The target is a DUF2750 domain-containing protein from Nitrospinaceae.

Target sequence: MSQEMDENQFQTLIKLDPGQRYRFAIQKFIETEEVWSLAEDQLWAVGQDPMGRQFLPIWPHPDLANRCRTNNWTGYHPRVITLKAWQERWISGIHSANKFISVFPVPKAGAVMVSPERMRRDLDAQMNLGNQ

Starting minibinder sequence: MTIEERYERFRRAVLELKNERIKRKLLRILEKYRGSSFMAAIPDDEEGVLVFINSGKDNVELYYVR

The two are predicted to dock like this:
């Protein structure tokens, strides 16, 4: 079970630029073996950027996801995807649908938008560094 | 491929599923979203399916069916 995040941690993390948040998130997904998103029943949050790219938002912690329950996502709540399910099913499904992944969005700020294949490579790379 | 052709292609794939729990859930989703564009690939193990549904020009929904 994820530990609650205190306000000082939250404020520090949300002030990171999108690239810093992405690298932090990749490390946390591996460390905790958890990927958090927003869901209601069987429905999962989907967003669209100004260029029309559709994406699944994900966060390294449920409290971070919870802070983004705005607009179309107010009825949703944090839900975990195990890293195993993420790598074995979710990345492939998002790829097959030609969608993107928004990693660690925060209120009123942009996030790194990656393809599923780029994220797969970044996860693999970080795991290999941990084995060295 | 037209929206109707994509719908029928996915419906045919769902009818061929061996996992009856997933099949029933997907058939209910297909009926609920009749006329929409479905984007999904069913994994070989049939144990979890991401289904993206475009039911309007800026309206997409995602189900994870297991």
């Amino acid at each position: 079970m994820s530990q609650e995040m205190d306000e000082n941690q939250f404020q520090t993390l949300i002030k990171l630029d999108p690239g810093q948040r992405y690298r932090f998130a990749i490390q946390k997904f591996i460390e905790t073996e958890e990927v958090w998103s927003l869901a209601e029943d069987q429905l999962w949050a989907v967003g669209q950027d100004p260029m029309g790219r559709q994406f699944l938002p994900i966060w390294p912690h449920p409290d971070l996801a919870n802070r983004c329950r705005t607009n179309n996502w107010t009825g949703y709540h944090p839900r975990v995807i195990t890293l195993k399910a993420w790598q074995e099913r979710w990345i492939s499904g998002i790829h097959s649908a030609n969608k993107f992944i928004s990693v660690f969005p925060v209120p009123k700020a942009g996030a790194v938008m990656v393809s599923p294949e780029r994220m797969r490579r970044d996860l693999d790379a970080q795991m290999n560094l941990g084995n060295q | 491929m037209t929206i109707e052709e994509r719908y029928e292609r996915f419906r045919r794939a769902v009818l061929e599923l061996k996992n009856e729990r997933i099949k029933r859930k997907l058939l209910r989703i297909l009926e609920k979203y009749r006329g929409s564009s479905f984007m999904a690939a069913i994994p070989d193990d049939e144990e979890g399916v991401l289904v993206f549904i475009n039911s309007g020009k800026d309206n997409v929904e995602l189900y994870y069916v297991r």

All structures and binding outcomes here are computed predictions, not measurements.

## Round 1: L50S, F52W

Both mutations sit on binder strand 2, where L50 rests against target W90 and G93, and F52 against target I94, A97 and K99. With them in place, predicted binding is far weaker than for the starting design, which is kept. The variant has no reliable placement on the target. Serine probably leaves W90 without its nonpolar partner, though this round cannot separate the mutations.

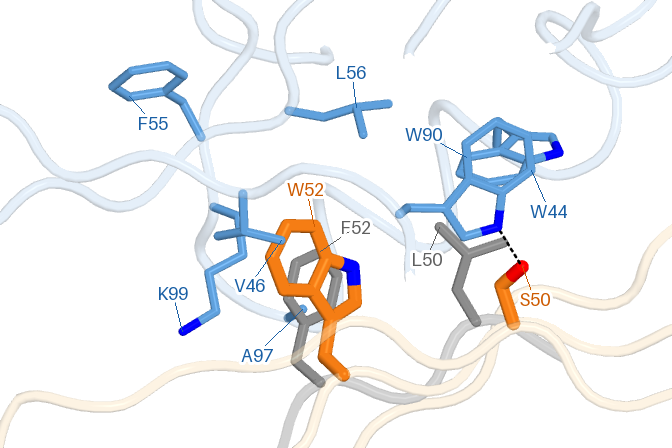
Binder F52W and L50S near target W90, A97 and K99, with old side chains gray, new ones orange and target residues blue. The close-ups each come from a single predicted structure, whose polar contacts are dashed; the text counts only contacts that most of the models share.

## Round 2: V60I, L62D, Y64F

On binder strand 3, V60 touches target V46 and Q54, L62 touches W44 and V46, and Y64 touches W44 and W90. The backbones of L62 and Y64 also hydrogen-bond to those of target W44 and Q42, respectively. Relative to the start, these mutations make a much poorer predicted binder and are dropped. No clear binding mode emerges. Burying aspartate's charge against nonpolar side chains is a plausible cause.

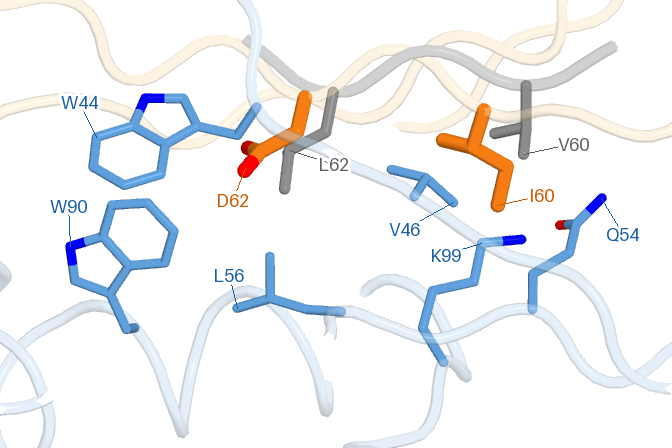
Binder L62D and V60I, overlaid on the earlier pose, near target W44, V46 and Q54.

## Round 3: E47L, G48A, D58N

Binder E47, in a loop, and G48, on strand 2, only graze target R89, while loop residue D58 brushes target Q48. Introducing the mutations sharply decreases predicted affinity, so the starting design stays. The modelled complex is uncertain, and such faint original contacts do not explain the loss.

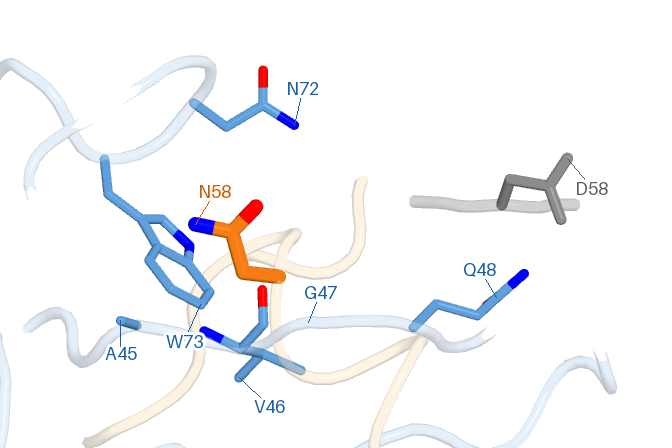
Binder D58N, overlaid on the earlier pose, near target G47 and Q48.

## Round 4: D58H, L62F

Binder D58 lies at the fringe by target Q48, and L62 sits against target W44 and V46. What this pair does to predicted binding, relative to the start, is reduce it greatly, and neither mutation is kept. No dependable pose results. Phenylalanine remains nonpolar, but its rigid ring may fit poorly where the two backbones pair.

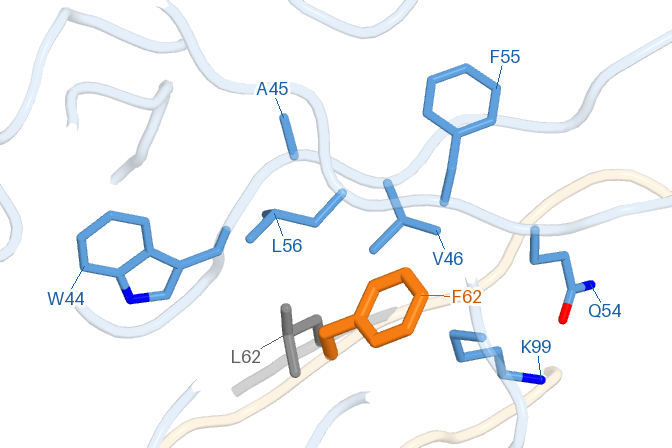
Binder L62F, overlaid on the earlier pose, near target W44, V46 and L56.

## Round 5: L62M, Y63T

These neighbours on binder strand 3 meet different patches: L62 contacts target W44 and V46, and Y63 contacts target Q42 and L43. The variant's computed affinity comes out far behind that of the start, which is retained. Its position on the target is unresolved. Methionine preserves hydrophobic character, so losing the broad tyrosine ring seems the likelier problem.

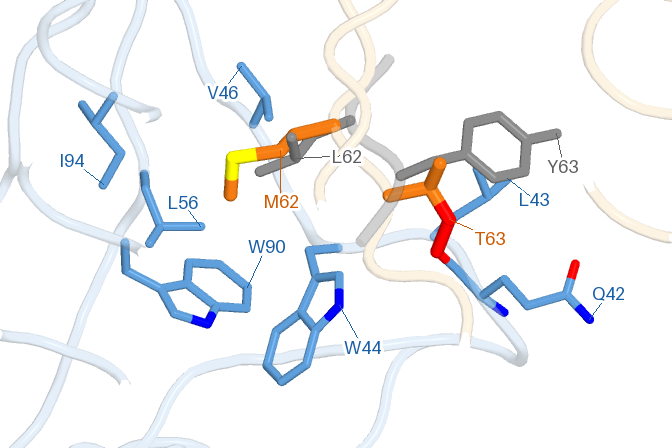
Binder L62M and Y63T beside target Q42, L43, W44 and V46.

## Round 6: F52Y, Y64Q, V65E

Binder F52 lies against target I94, A97 and K99, Y64 covers target W44 and W90, and V65 on strand 3 skims target Q42. With the start as the baseline, the mutations lower predicted affinity steeply and are discarded. There is no trustworthy complex to inspect. The added hydroxyl at 52 or the charge at 65 could be costly, but no mutation is isolated.

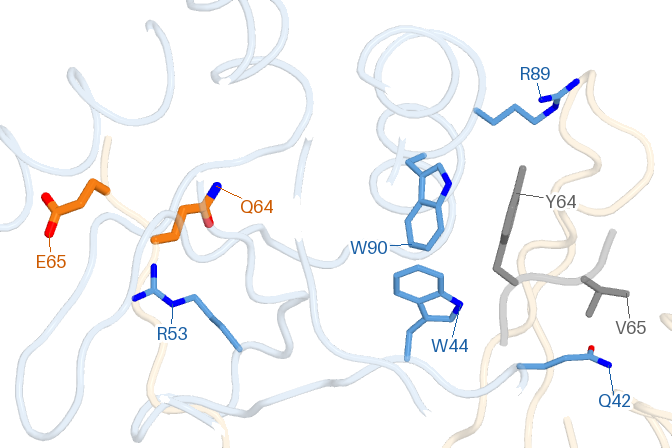
Binder Y64Q and V65E, overlaid on the earlier pose, near target Q42, W44 and W90.

## Round 7: M39W, L62S

M39, on binder strand 1, touches target A97 and K99, while L62 meets target W44 and V46. With both replaced, modelled binding is much weaker than for the start, which remains the best design so far. The variant finds no convincing pose. Serine may be too small and polar to cover W44 and V46, and tryptophan at 39 may add crowding.

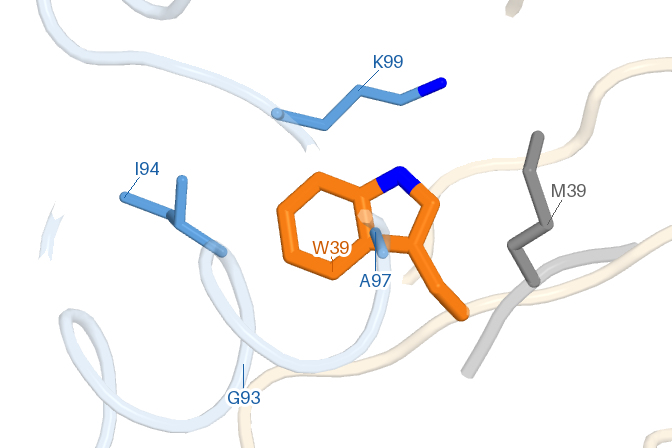
Binder M39W near target G93, I94, A97 and K99.

## Round 8: A41S, D45S, L62R

In a binder loop, A41 just reaches target S96 and D45 forms a salt bridge with target R89. Binder L62 lies on target W44 and V46. The mutations make a far poorer predicted binder than the start and are set aside. Placement is again uncertain. Removing the bridging acid and putting a charge on a hydrophobic patch could both contribute.

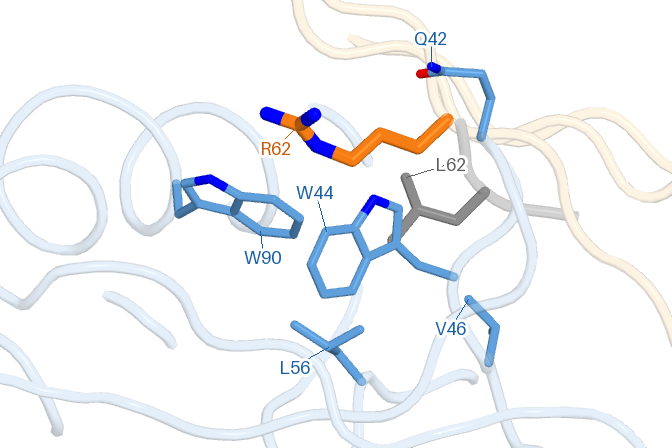
Binder L62R near target W44, V46, L56 and W90.

## Round 9: M39N, F52W

Binder M39 and F52 share target A97 and K99, and F52 also touches I94. Introducing the pair increases predicted affinity, giving a new best design so far. Binder W52 keeps the phenylalanine's contacts and reaches target V46, while N39 retains only A97. Binder E47 also gains a backbone hydrogen bond to target R89.

The larger indole ring plausibly helps by spanning the target's helix and strand, although N39 may share the credit. F52W also appears in round 1, which now points to L50S as the likelier liability there.

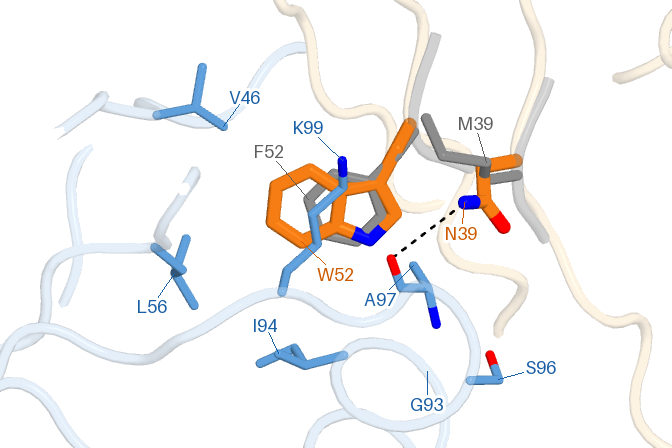
Binder F52W and M39N beside target V46, I94, A97 and K99.

## Round 10: L50M, Y63I, Y64L

Binder L50 contacts target W90 and G93, Y63 contacts Q42 and L43, and Y64 contacts W44 and W90. The effect on predicted binding is a large reduction, so the round 9 design stays. Binder M50 keeps the same partners, but I63 loses target Q42, and L64 leaves both tryptophans while making a backbone bond to Q42. Binder A41 now touches target G93, and E47 loses its bond to R89. Reduced coverage along strand 3 probably contributes.

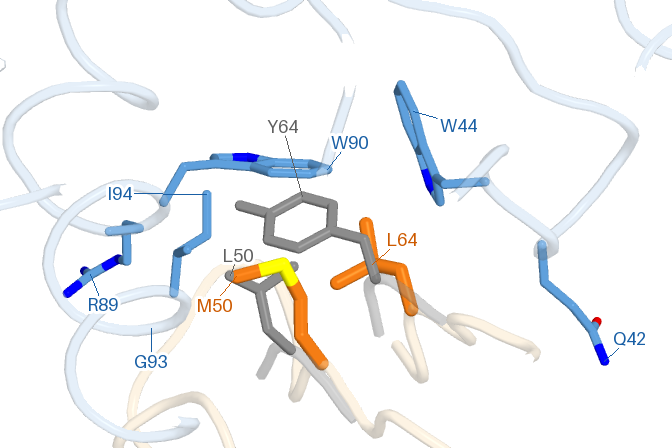
Binder L50M and Y64L near target Q42, W44, W90 and G93.

## Round 11: D45R, E47D, Y63M

Binder D45 and E47 hold target R89 through a salt bridge and a backbone hydrogen bond, and Y63 leans on target Q42 and L43. Set against the best design so far, the variant's predicted affinity comes out behind, and it is dropped. Binder R45 makes no stable contact, D47 takes over the salt bridge, and M63 keeps the tyrosine's partners. The relocated bridge may not make up for placing a positive charge near R89.

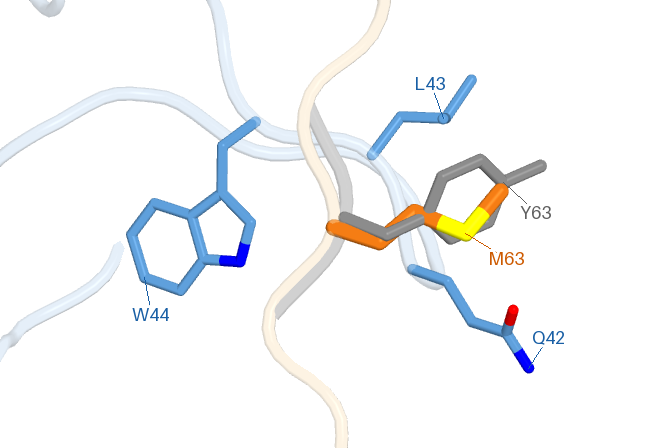
Binder Y63M beside target Q42, L43 and W44.

## Round 12: V60G, Y64I

Binder V60 sits against target V46 and Q54, and Y64 against target W44 and W90. With the round 9 design as the baseline, the mutations greatly lower computed affinity and are not kept. No reliable pose remains. Glycine removes a packing side chain and may loosen the strand, while branched isoleucine may fit the tryptophans poorly.

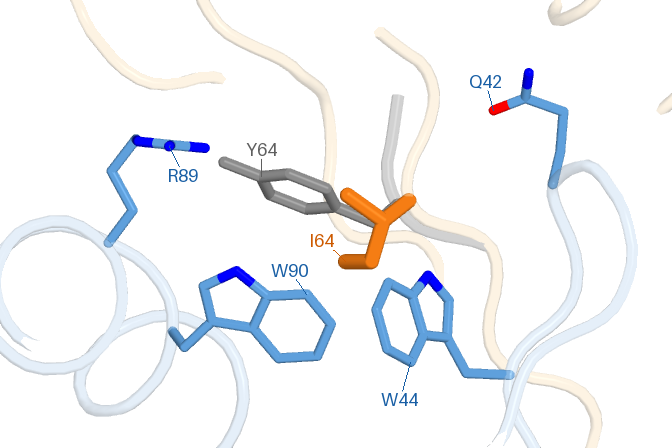
Binder Y64I near target Q42, W44 and W90.

## Round 13: I29L, D58N

Neither I29, in binder helix 2, nor loop residue D58 has a persistent target contact in the current design. With both mutations in place, predicted binding is stronger than for the best design so far, and both carry forward. Binder N58 hydrogen-bonds to target Q48, while L29 still makes no steady contact. The neutral amide may suit this edge better than an acid, though an indirect effect of L29 is possible. The loss in round 3, which includes D58N, now looks more likely to stem from E47L or G48A.

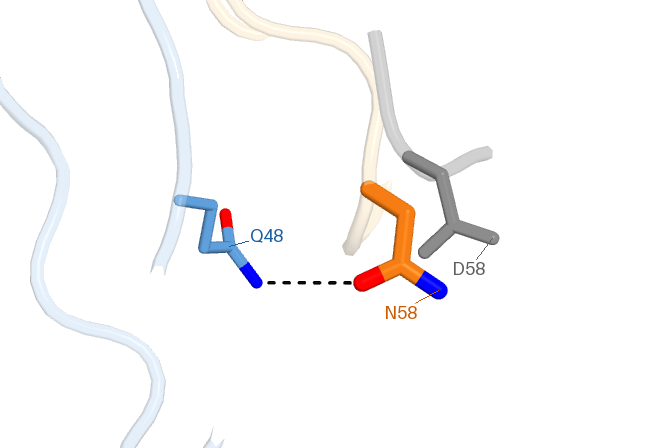
Binder D58N beside target Q48.

## Round 14: S37D, L62M, Y64Q

S37, on binder strand 1, has no lasting target contact. Binder L62 touches target W44 and V46, Y64 touches W44 and W90, and both pair with the target backbone. Relative to the round 13 design, the mutations make a better predicted binder, and all are adopted.

The backbone pairing survives. Binder M62 extends to target W90, and Q64 keeps both tryptophan contacts while adding a hydrogen bond to W44. Binder W52 gains target Q54 and L56, and D37 stays unengaged. In exchange, binder N39 and N58 lose hydrogen bonds to target A97 and Q48, E61 slips off target L43, and binder R66 approaches the like-charged target R79. Long, flexible side chains may fit the tryptophans well enough to outweigh these costs. This also casts suspicion on the companions of L62M and Y64Q in rounds 5 and 6.

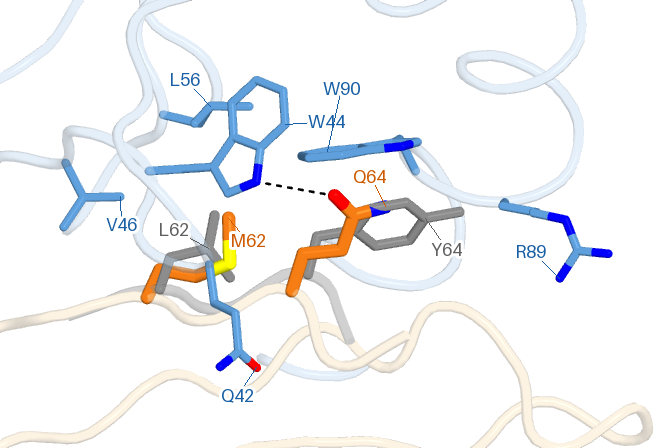
Binder L62M and Y64Q beside target Q42, W44, V46 and W90.

## Round 15: D45T, E61K

Binder D45 makes the salt bridge to target R89, and E61 on strand 3 lightly brushes target L43 and V46. What the pair does to predicted binding is reduce it, so the round 14 design stays. Binder T45 merely rests against R89, and K61 against L43. Binder E47 loses its bond to R89 and Q64 its packing with target W44. Although N58 regains target Q48 and R66 moves away from target R79, the weaker hold on R89 may matter more.

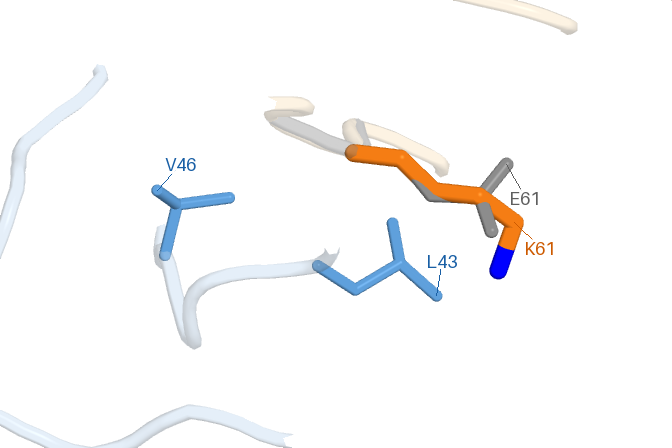
Binder E61K near target L43 and V46.

## Round 16: E47N, Q64T, V65L

Binder E47 bonds through its backbone to target R89, Q64 engages target Q42, W44 and W90, and V65 grazes Q42. The variant's predicted affinity comes out far behind the best design so far, and it is discarded. Binder T64 and L65 keep the same kinds of contact, and N58 and E61 regain target Q48 and L43. However, N47 only touches R89, and the D45 salt bridge disappears. Disruption around R89 is the most visible candidate for the loss.

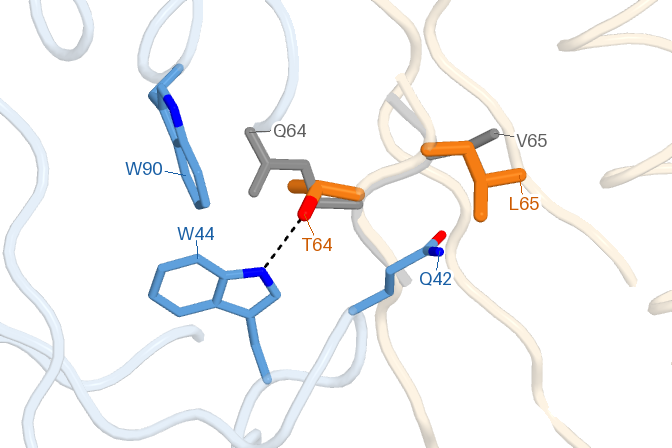
Binder Q64T and V65L near target Q42, W44 and W90.

## Round 17: N54Q, V60T

N54, on binder strand 2, hydrogen-bonds to target Q54, and binder V60 contacts that same glutamine and target V46. With the round 14 design as the baseline, the pair lowers predicted affinity sharply and is dropped. Both positions keep their contacts, and T60 adds a hydrogen bond to target Q54. Farther away, binder E47 trades its bond to target R89 for simple contact, and L50 loses target G93. The longer amide or more polar threonine may shift the binder, at a cost the extra hydrogen bond does not repay.

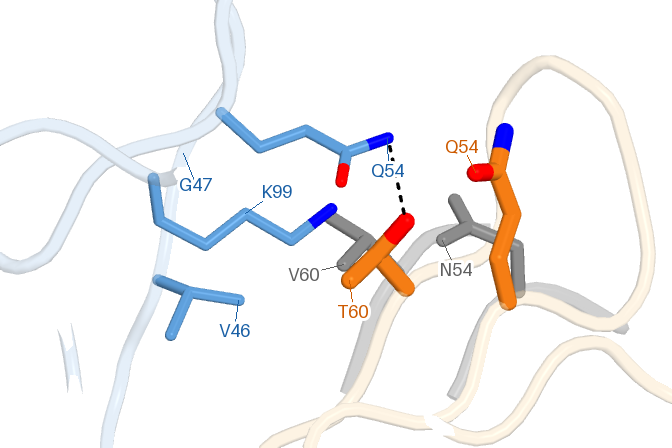
Binder V60T and N54Q near target V46, Q54 and K99.

## Round 18: E47Q, L50R

Binder E47 makes its backbone bond to target R89, and L50 lies against target W90 and G93. With these mutations in place, expected binding is far weaker than for the best design so far, which is retained. The variant cannot be placed with confidence. Arginine probably suits this nonpolar spot poorly, especially near the positive R89 and with a neighbouring acid removed.

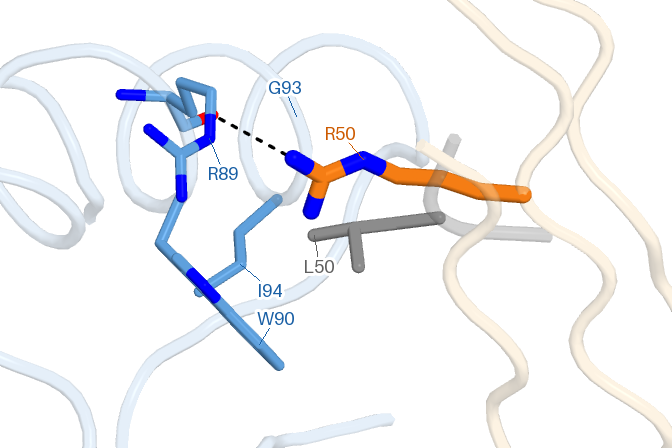
Binder L50R near target R89, W90, G93 and I94.

## What the predictions favor

The best design overall comes from round 14. It carries I29L, S37D, M39N, F52W, D58N, L62M and Y64Q, has a confidently modelled interface, and is predicted to bind far better than the start.

Final sequence: MTIEERYERFRRAVLELKNERIKRKLLRLLEKYRGSDFNAAIPDDEEGVLVWINSGKNNVEMYQVR

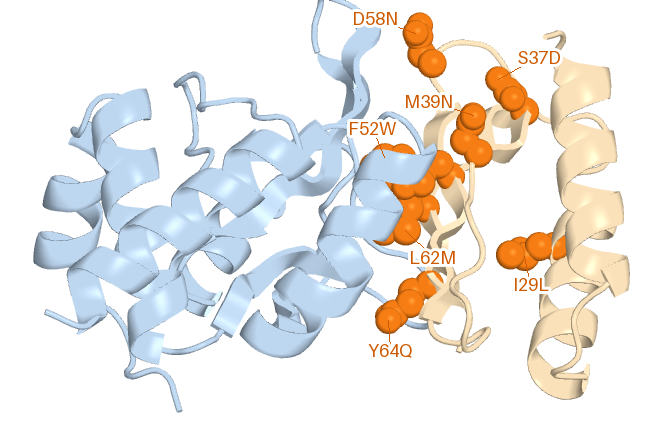
The whole final complex, with the target pale blue, the binder pale orange and side chains that differ from the start as orange spheres.

The predictions favor a binder strand that pairs with the backbone of target W44 and Q42 through positions 62 and 64. Along it, the preferred side chains are a small hydrophobic valine at 60, a flexible nonpolar methionine at 62, an aromatic tyrosine at 63, and a glutamine at 64 that both packs and hydrogen-bonds. On the binder's strand 2, leucine at 50 covers target W90 and G93, a large tryptophan at 52 spans from target V46 and L56 to I94 and A97, and a short amide at 54 bonds to target Q54. At the edges, binder N39 touches target A97, while the acid of D45 and the backbone of E47 hold target R89.

The predictions disfavor charged or small polar residues at binder positions 50 and 62, a rigid ring at 62, smaller side chains at 63, replacement of V60, and loop changes that loosen the hold on R89. Every round combines mutations, so these preferences are inferences. Together they favor keeping the hydrophobic centre covered and R89 paired with an acid, with polar contacts added only where they preserve that fit.